The target was an enoyl-CoA hydratase from Actinomycetes, possibly a single domain of it, with this sequence: MRQRDQAVRRNQRCIVRRVSDFLELSSAGPVATLTINRPAKRNAMSYEMWSALPGLMARVSADDSVRVLVIRGGEHFSAGADIAEFSTLRRGAEGAAHYGEAVHNGERAIVGLEKPTIAAISGFCVGGGCEIALDCDLRVAATGARFGITPAKLGIVYNFTSTKQLVDVVGPAWAKQILFSADLIDAPTALRIGLVNEVVTDLDTRVEELSQQIAARARVSVRGAKKIVNAISDGGHEDDAVRALYAEAASSADYAEGVSAFLEKRPPRF

Its site was a mostly helical surface, and the binder was a nanobody that started as: QVQLVESGGGLVQAGGSLRLSCAASGSKYKIFLMGWYRQAPGKQRELVAAITSNGYLDYADSVKGRFTLSRDNAKNTVYLQMNSLKPEDTAVYYCNVRDYRSYWGQGTQVTVSS

Backbone model:
Amino acid sequence: MRQRDQAVRRNQRCIVRRVSDFLELSSAGPVATLTINRPAKRNAMSYEMWSALPGLMARVSADDSVRVLVIRGGEHFSAGADIAEFSTLRRGAEGAAHYGEAVHNGERAIVGLEKPTIAAISGFCVGGGCEIALDCDLRVAATGARFGITPAKLGIVYNFTSTKQLVDVVGPAWAKQILFSADLIDAPTALRIGLVNEVVTDLDTRVEELSQQIAARARVSVRGAKKIVNAISDGGHEDDAVRALYAEAASSADYAEGVSAFLEKRPPRF
Amino acid sequence: QVQLVESGGGLVQAGGSLRLSCAASGSKYKIFLMGWYRQAPGKQRELVAAITSNGYLDYADSVKGRFTLSRDNAKNTVYLQMNSLKPEDTAVYYCNVRDYRSYWGQGTQVTVSS
């Protein structure tokens, strides 16, 4: 009974609260929002926060009412890693591997979510913050947003998974420039190189519009598109797993509704 | 293709205990998350407990202190010890594992009688 008491009283949205001190998961209709909420450190990602991401993504995946995930911060998306932890949690090769496992697990959880993800980016999107943004399917940024991936300032080799996401998005030449220079990139440059899909003046309004638009589409089509795009990016081919997606769609309730609505000249109700 | 073998479950009186297990095989990639979800009739499926490959635990508030999740990485097996069971714990329990994709067991019924 506990998870519904407050939502039922409000008659509006089911609010799913914190799983960690600095990550909040909530929902409004078909849209879940993961809020990075550590403003005292400009949303720096800690080991605990990285470690919490797999469970949070699993909660989003399991909630059949949720069709889209938005990841956001407040004034800033995330300004980087919690460097203070490195002296205790990231010492030497073994410590670096242990810390890296938590990061890698968090990244895999976002990338592997079978629902579309939107990073809503305001202010700084740096280091681990940019890493999270790259793990999302889409990135929408406010006009003042700043981006950077700065392991070169710390003597850190950026992990393969994050580097692949960067290369897939901006290509190898820009990936090298970003990683070698550790410079911040402004929003117009981020848009030009493909780091973000859109730059807007009213981030909250645009992300609400886009998330609701995607949530209104046939789920079988959106999920299938994400799977096929990701398979192509991984060097895959049209195999039996891909062909099964076509068959699943053809026998889906979404397909039946889509055709029926078209023939009846009405909006589909997916 | 990942295969999941679930065991455990059944009927128990309130205050009793059950132990569920789930072994995963056939994954091409490292399984970074294993856990259990449950679904009672007419309700949404909800997380019960999940554990990452590096040992980070996530429990539903409703089971904290009563349920214990553990993982054997060498066997890709997750165990759910359910103590102090309540009628509200009655549900089908599904194993879930993730290696980039999400894989679900067929489910096992847990019924807690008054």

Numbering ran sequentially along each chain, not by an antibody scheme. The site covered parts of target stretches Y47 to D64 and E101 to A109, plus T161. All structures and outcomes were computed, and none was checked by experiment.

At the start, binder F32 in CDR1 lay across both stretches, while binder L33 and T52 leaned on target P54. CDR2 supplied hydrogen bonds, and CDR3 and the framework also touched the target. A script chose the replacements, and each mutant was built on and compared with the incumbent, the best design so far.

The first mutant carried N54L and D58L in CDR2. Binder N54 had hydrogen-bonded to target Y47 and N105 and touched E101, while binder D58 had formed a salt bridge with target R59. The result was a large predicted loss. In a different pose, L54 met target N105 and R108, and L58 met target A58 and R59. Leucine cannot make the original polar bonds, which probably helped orient the loop.

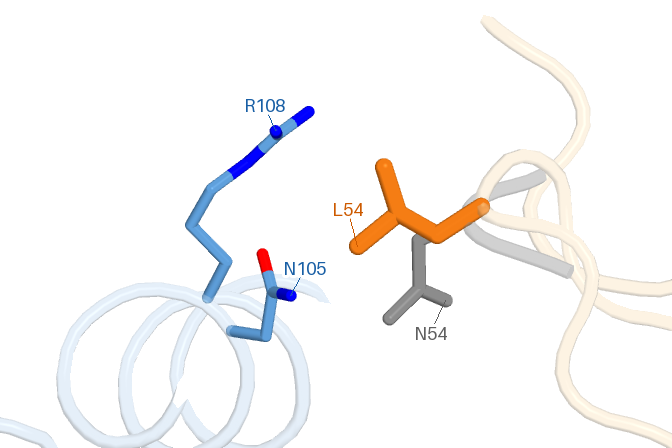
N54L is shown with target N105 and R108, the old binder laid onto the new pose, with the old side chain gray, the new one orange and target residues blue. In every panel, a dashed line is a polar contact in that particular model; the text goes by what most predictions agree on, which may be fewer bonds.

Next came Y59D in CDR2 with R98L and Y100I in CDR3. Binder Y59 had grazed target R59, R98 had bonded to target S61 and E114, and Y100 had rested on target R108 and V111. The predicted loss was large, and no reliable pose emerged. Removing both CDR3 contacts may have been costly, but there were no new contacts to explain it.

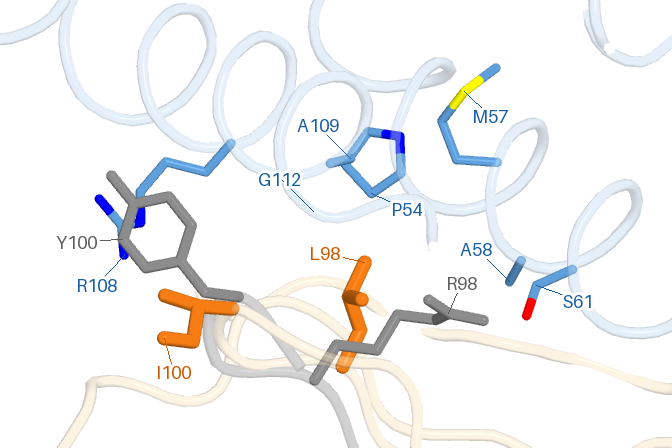
Y100I and R98L are shown with target residues including S61, R108 and G112.

The third mutant combined F32Y, Y56F and R101G. Binder F32 had lain against target P54, N105, R108 and A109. Y56 in CDR2 had covered target E48, S51 and A52, hydrogen-bonding to E48, and R101 in CDR3 had no lasting contact. A predicted gain made this the incumbent, with all three replacements carried forward. Both rings kept their neighbours, though F56 lacked the hydrogen bond, and G101 stayed clear of the target. The backbone of binder K30 now bonded to target R108, and framework Q44 to target D63. The hydroxyl at 56 was apparently dispensable, but no single replacement could be credited.

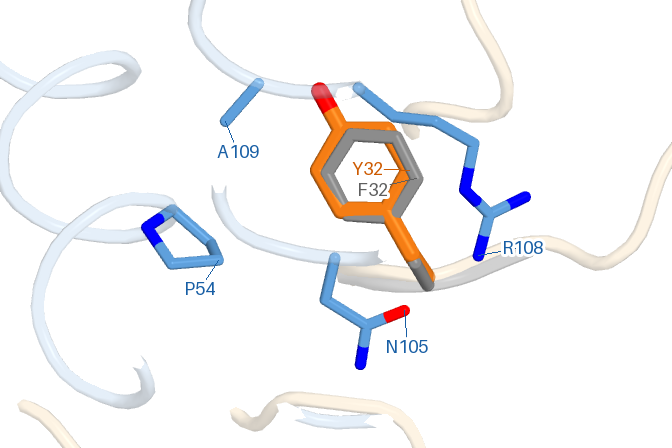
F32Y is shown with target P54, N105, R108 and A109.

L33A, N54Q and R98K followed. Binder L33 had touched target P54, N54 had bonded to target Y47 and N105, and R98 to target S61. Together they brought a large predicted loss. The binder docked differently, with A33 skimming target S61, Q54 bonding to the backbone of target R108, and K98 reaching target A62 and D64. A smaller side chain at 33 or a longer amide at 54 could have spoiled the original fit.

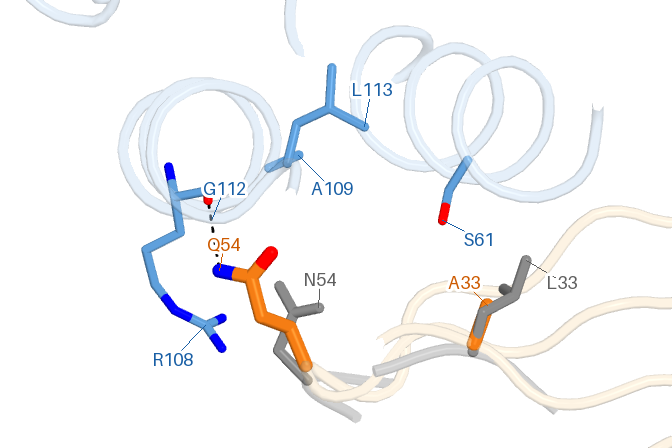
N54Q and L33A are shown with target S61, R108 and G112, the old binder laid onto the new pose.

The fifth mutant paired N54E with D58Y. Binder N54 had sat against target E101 while bonding to Y47 and N105, and binder D58 had bridged to target R17 and R59. A large loss was predicted. The pose shifted, E54 found no stable partner, Y58 lay against target R59, and binder F56 left target E48. A negative charge so near target E101 was plausibly repelled.

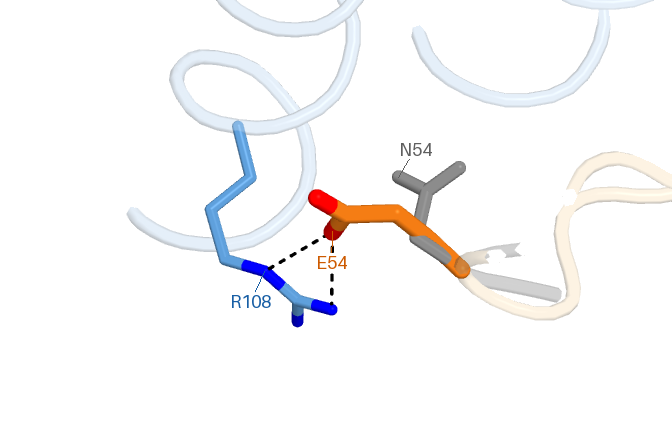
N54E is shown with target R108, the old binder laid onto the new pose.

The sixth mutant paired Y29D in CDR1 with D58Y. Binder Y29 had only brushed target R108, whereas D58 had paired with target R17 and R59. The prediction was essentially unchanged, and the incumbent stayed. D29 made no lasting contact, and Y58 rested on target R59. Binder L47 gained contact with target A58, while binder K30, Y37 and Q44 lost hydrogen bonds. The salt bridges at 58 thus seemed replaceable, pointing to N54E as the likelier problem in the previous mutant.

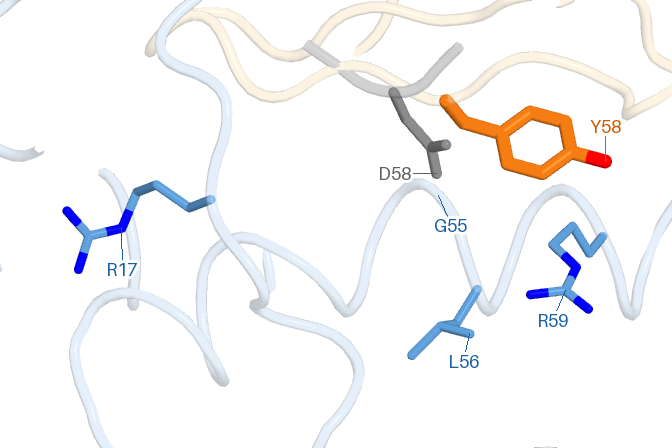
D58Y is shown with target R17, G55, L56 and R59.

Y32W, D58E and R98T were tried together. Binder Y32 had spanned target P54, N105, R108 and A109, D58 had engaged target R17 and R59, and R98 had bonded to target S61. This mutant suffered a large predicted loss. W32 kept the same neighbours and E58 the same salt bridges, but T98 lost touch with the target, and hydrogen bonds from binder K30, Y37 and Q44 disappeared. Those three had also vanished in the neutral sixth mutant, so the contacts explained little. Tryptophan may have been too bulky.

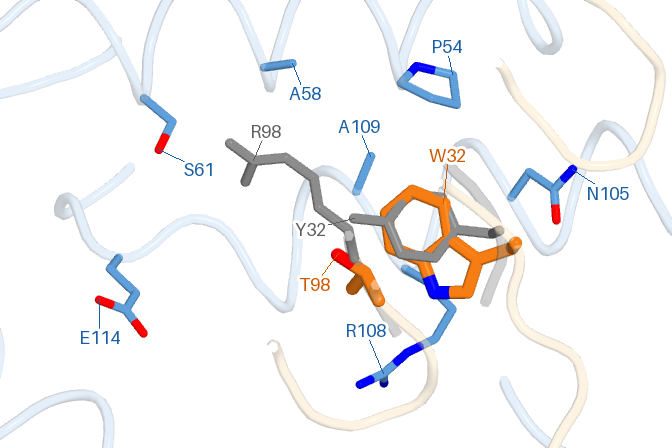
Y32W and R98T are shown with target residues including P54, S61, N105 and R108.

The eighth mutant carried L33R and S53P. Binder L33 had leaned on target P54, and S53 in CDR2 had hydrogen-bonded to target E101 and N105. The outcome was a large predicted loss, with no dependable placement of the binder. Arginine put a charge at a nonpolar contact, and proline removed a hydroxyl while constraining the backbone. Either could have been responsible.

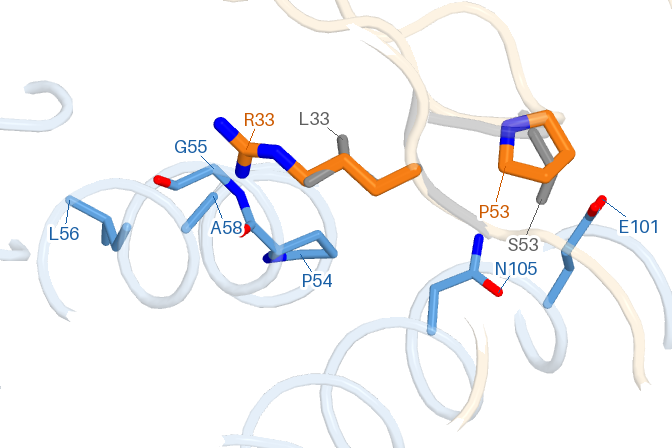
L33R and S53P are shown with target P54, E101 and N105, the mutant laid onto the earlier pose.

Then came L33A, D58Y and R98K, at binder positions that had contacted target P54, the R17 and R59 pair, and S61, respectively. The predicted loss was large, and the pose could not be assigned with confidence. Since D58Y had been tolerated once, suspicion fell on the other two replacements, both shared with the fourth mutant.

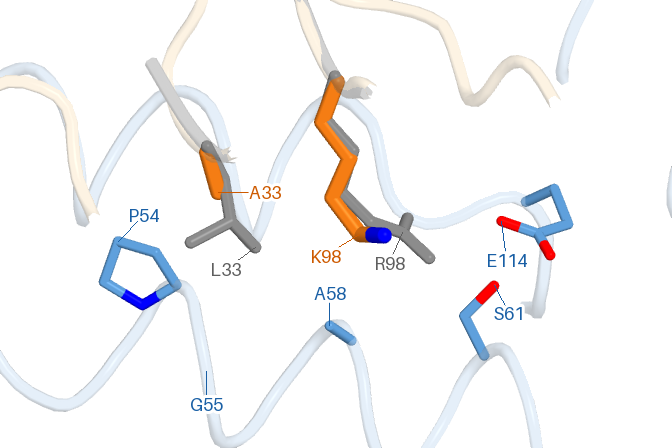
R98K and L33A are shown with target P54, S61 and E114, the mutant laid onto the earlier pose.

The tenth mutant held F56S and Y59F. Binder F56 had covered target E48, S51 and A52, while Y59 had scarcely reached target R59. A large predicted loss followed. S56 bonded to the backbone of target S51, the F59 backbone bonded to target R17 and R59, and binder D61 bridged to target R17, though binder Q44 left target D63. The new polar bonds apparently could not make up for the missing ring at 56.

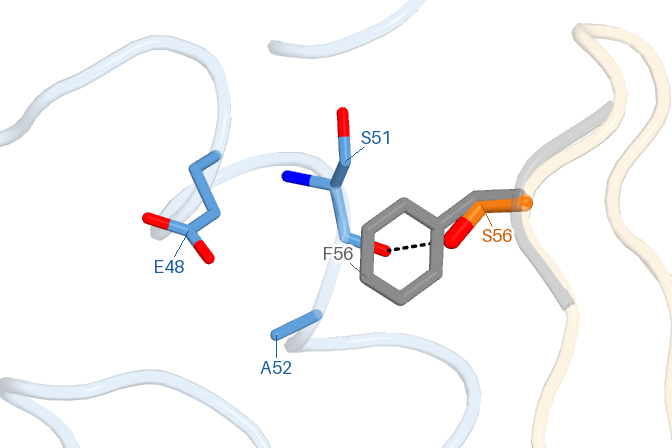
F56S is shown with target E48, S51 and A52.

L33F and F56M next altered the binder residues lying on target P54 and on target E48, S51 and A52. This gave a predicted loss, though a smaller one than the preceding mutant's. F33 touched target P54 and A58, M56 kept target S51 and A52 but not E48, and binder R98 lost its bond to target S61. Methionine perhaps replaced part of the ring's surface, but its effect could not be separated from that of L33F.

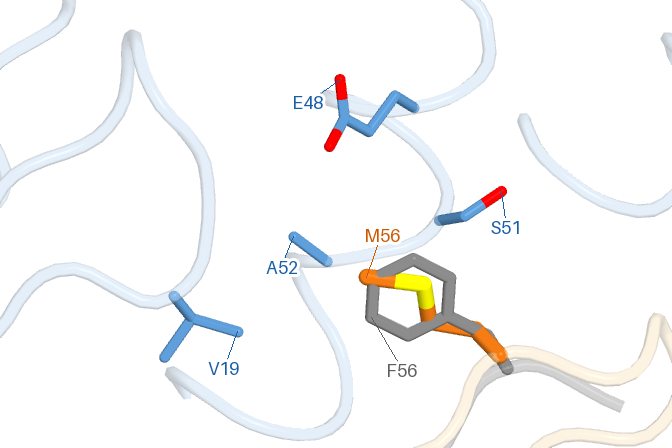
F56M is shown with target V19, E48, S51 and A52.

The twelfth mutant combined F56V, R98Y and D99Y. Binder F56 had covered target E48, S51 and A52, R98 had bonded to target S61, and D99 in CDR3 had grazed target R108. The prediction showed a large loss. Y98 spread over target M57, A58, S61 and A109 and bonded to the backbone of A109 and L113, while binder R45 and W104 gained contacts around target A62. However, V56 hardly reached target S51, Y99 had no steady partner, and binder Y32 left target P54. Added contacts elsewhere seemingly did not repay poorer packing at 32 and 56.

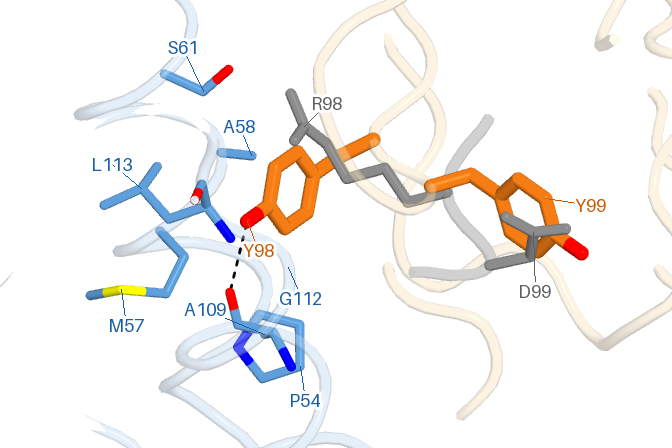
R98Y and D99Y are shown with target residues including M57, S61, A109 and L113.

L57T in CDR2 was then paired with R98K. Binder L57 had no persistent target contact, and R98 had bonded to target S61. The pair produced a predicted gain, and both were carried forward in the new incumbent. Neither new side chain held onto the target, but the pose shifted. Binder L47, F56 and D58 gained contact with target A58, Y47 and G55, respectively, while framework Y37 and Q44 lost hydrogen bonds. The benefit was probably indirect and could not be assigned to either replacement. With K98 tolerated here, L33A became the likelier cause of the fourth and ninth mutants' losses.

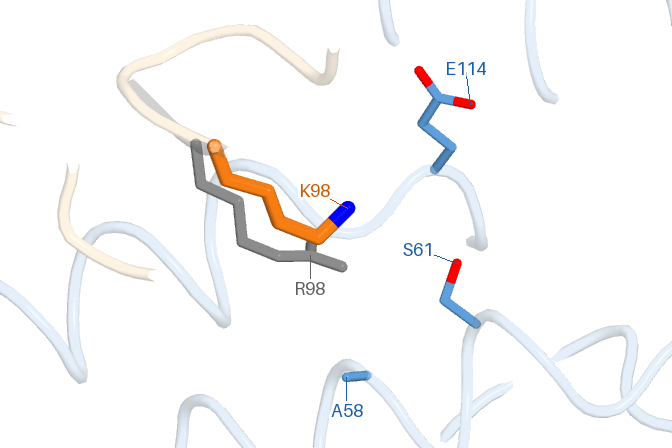
R98K is shown with target A58, S61 and E114.

The fourteenth mutant carried L33I and Y100W. Binder L33 had rested on target P54, and Y100 on target R108. Conservative as they looked, the replacements gave a large predicted loss and no trustworthy pose. Isoleucine branches nearer the backbone and tryptophan is larger than tyrosine, so shape may have mattered at either position.

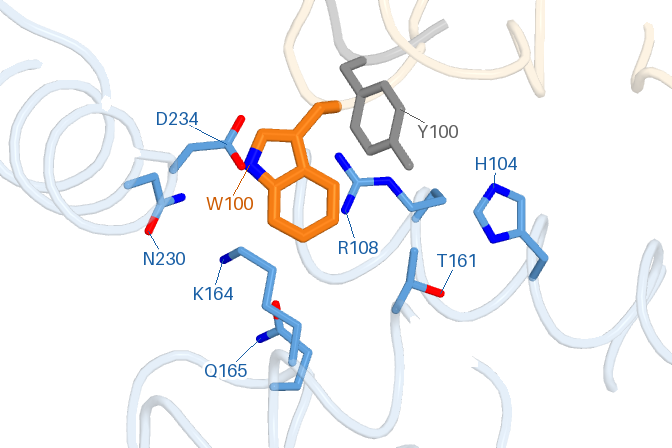
Y100W is shown with target residues including H104, R108 and T161.

The best design was the thirteenth mutant, carrying F32Y, Y56F, L57T, R98K and R101G. It represented a large predicted gain over the start, and its interface was modelled with confidence. Its sequence was: QVQLVESGGGLVQAGGSLRLSCAASGSKYKIYLMGWYRQAPGKQRELVAAITSNGFTDYADSVKGRFTLSRDNAKNTVYLQMNSLKPEDTAVYYCNVKDYGSYWGQGTQVTVSS

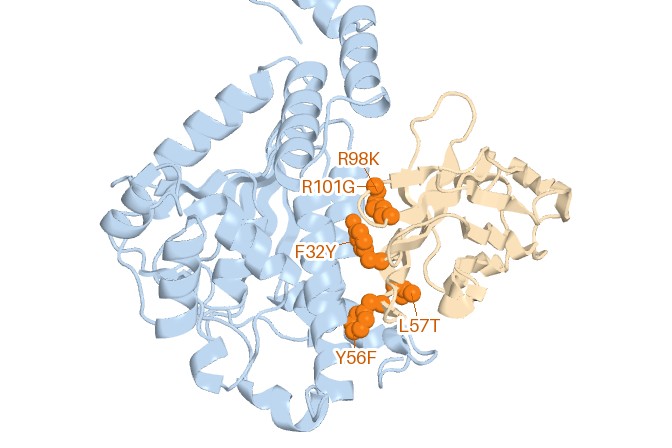
The whole final complex is shown with the target pale blue, the binder pale orange and side chains that differ from the start as orange spheres.

Overall, the predictions favored a binder built around two aromatic rings: tyrosine at 32 across target P54, N105, R108 and A109, and phenylalanine at 56 on target Y47, E48 and S51. They also favored leucine at 33 against target P54 and small, neutral polar residues in CDR2, with S53 bonding to target E101 and N105, and N54 to target Y47 and S51. Around this core, binder K30 paired with target E101, Y100 lay on target R108, L47 lay on target A58 and R59, and D58 paired with target R59, although tyrosine at 58 was tolerated once. Lysine at 98 needed no direct contact. Because replacements always came in groups, the warnings remained inferences: the predictions disfavored losing the ring at 56, replacing L33, S53 or N54, putting tryptophan at 32 or 100, and removing the positive charge at 98.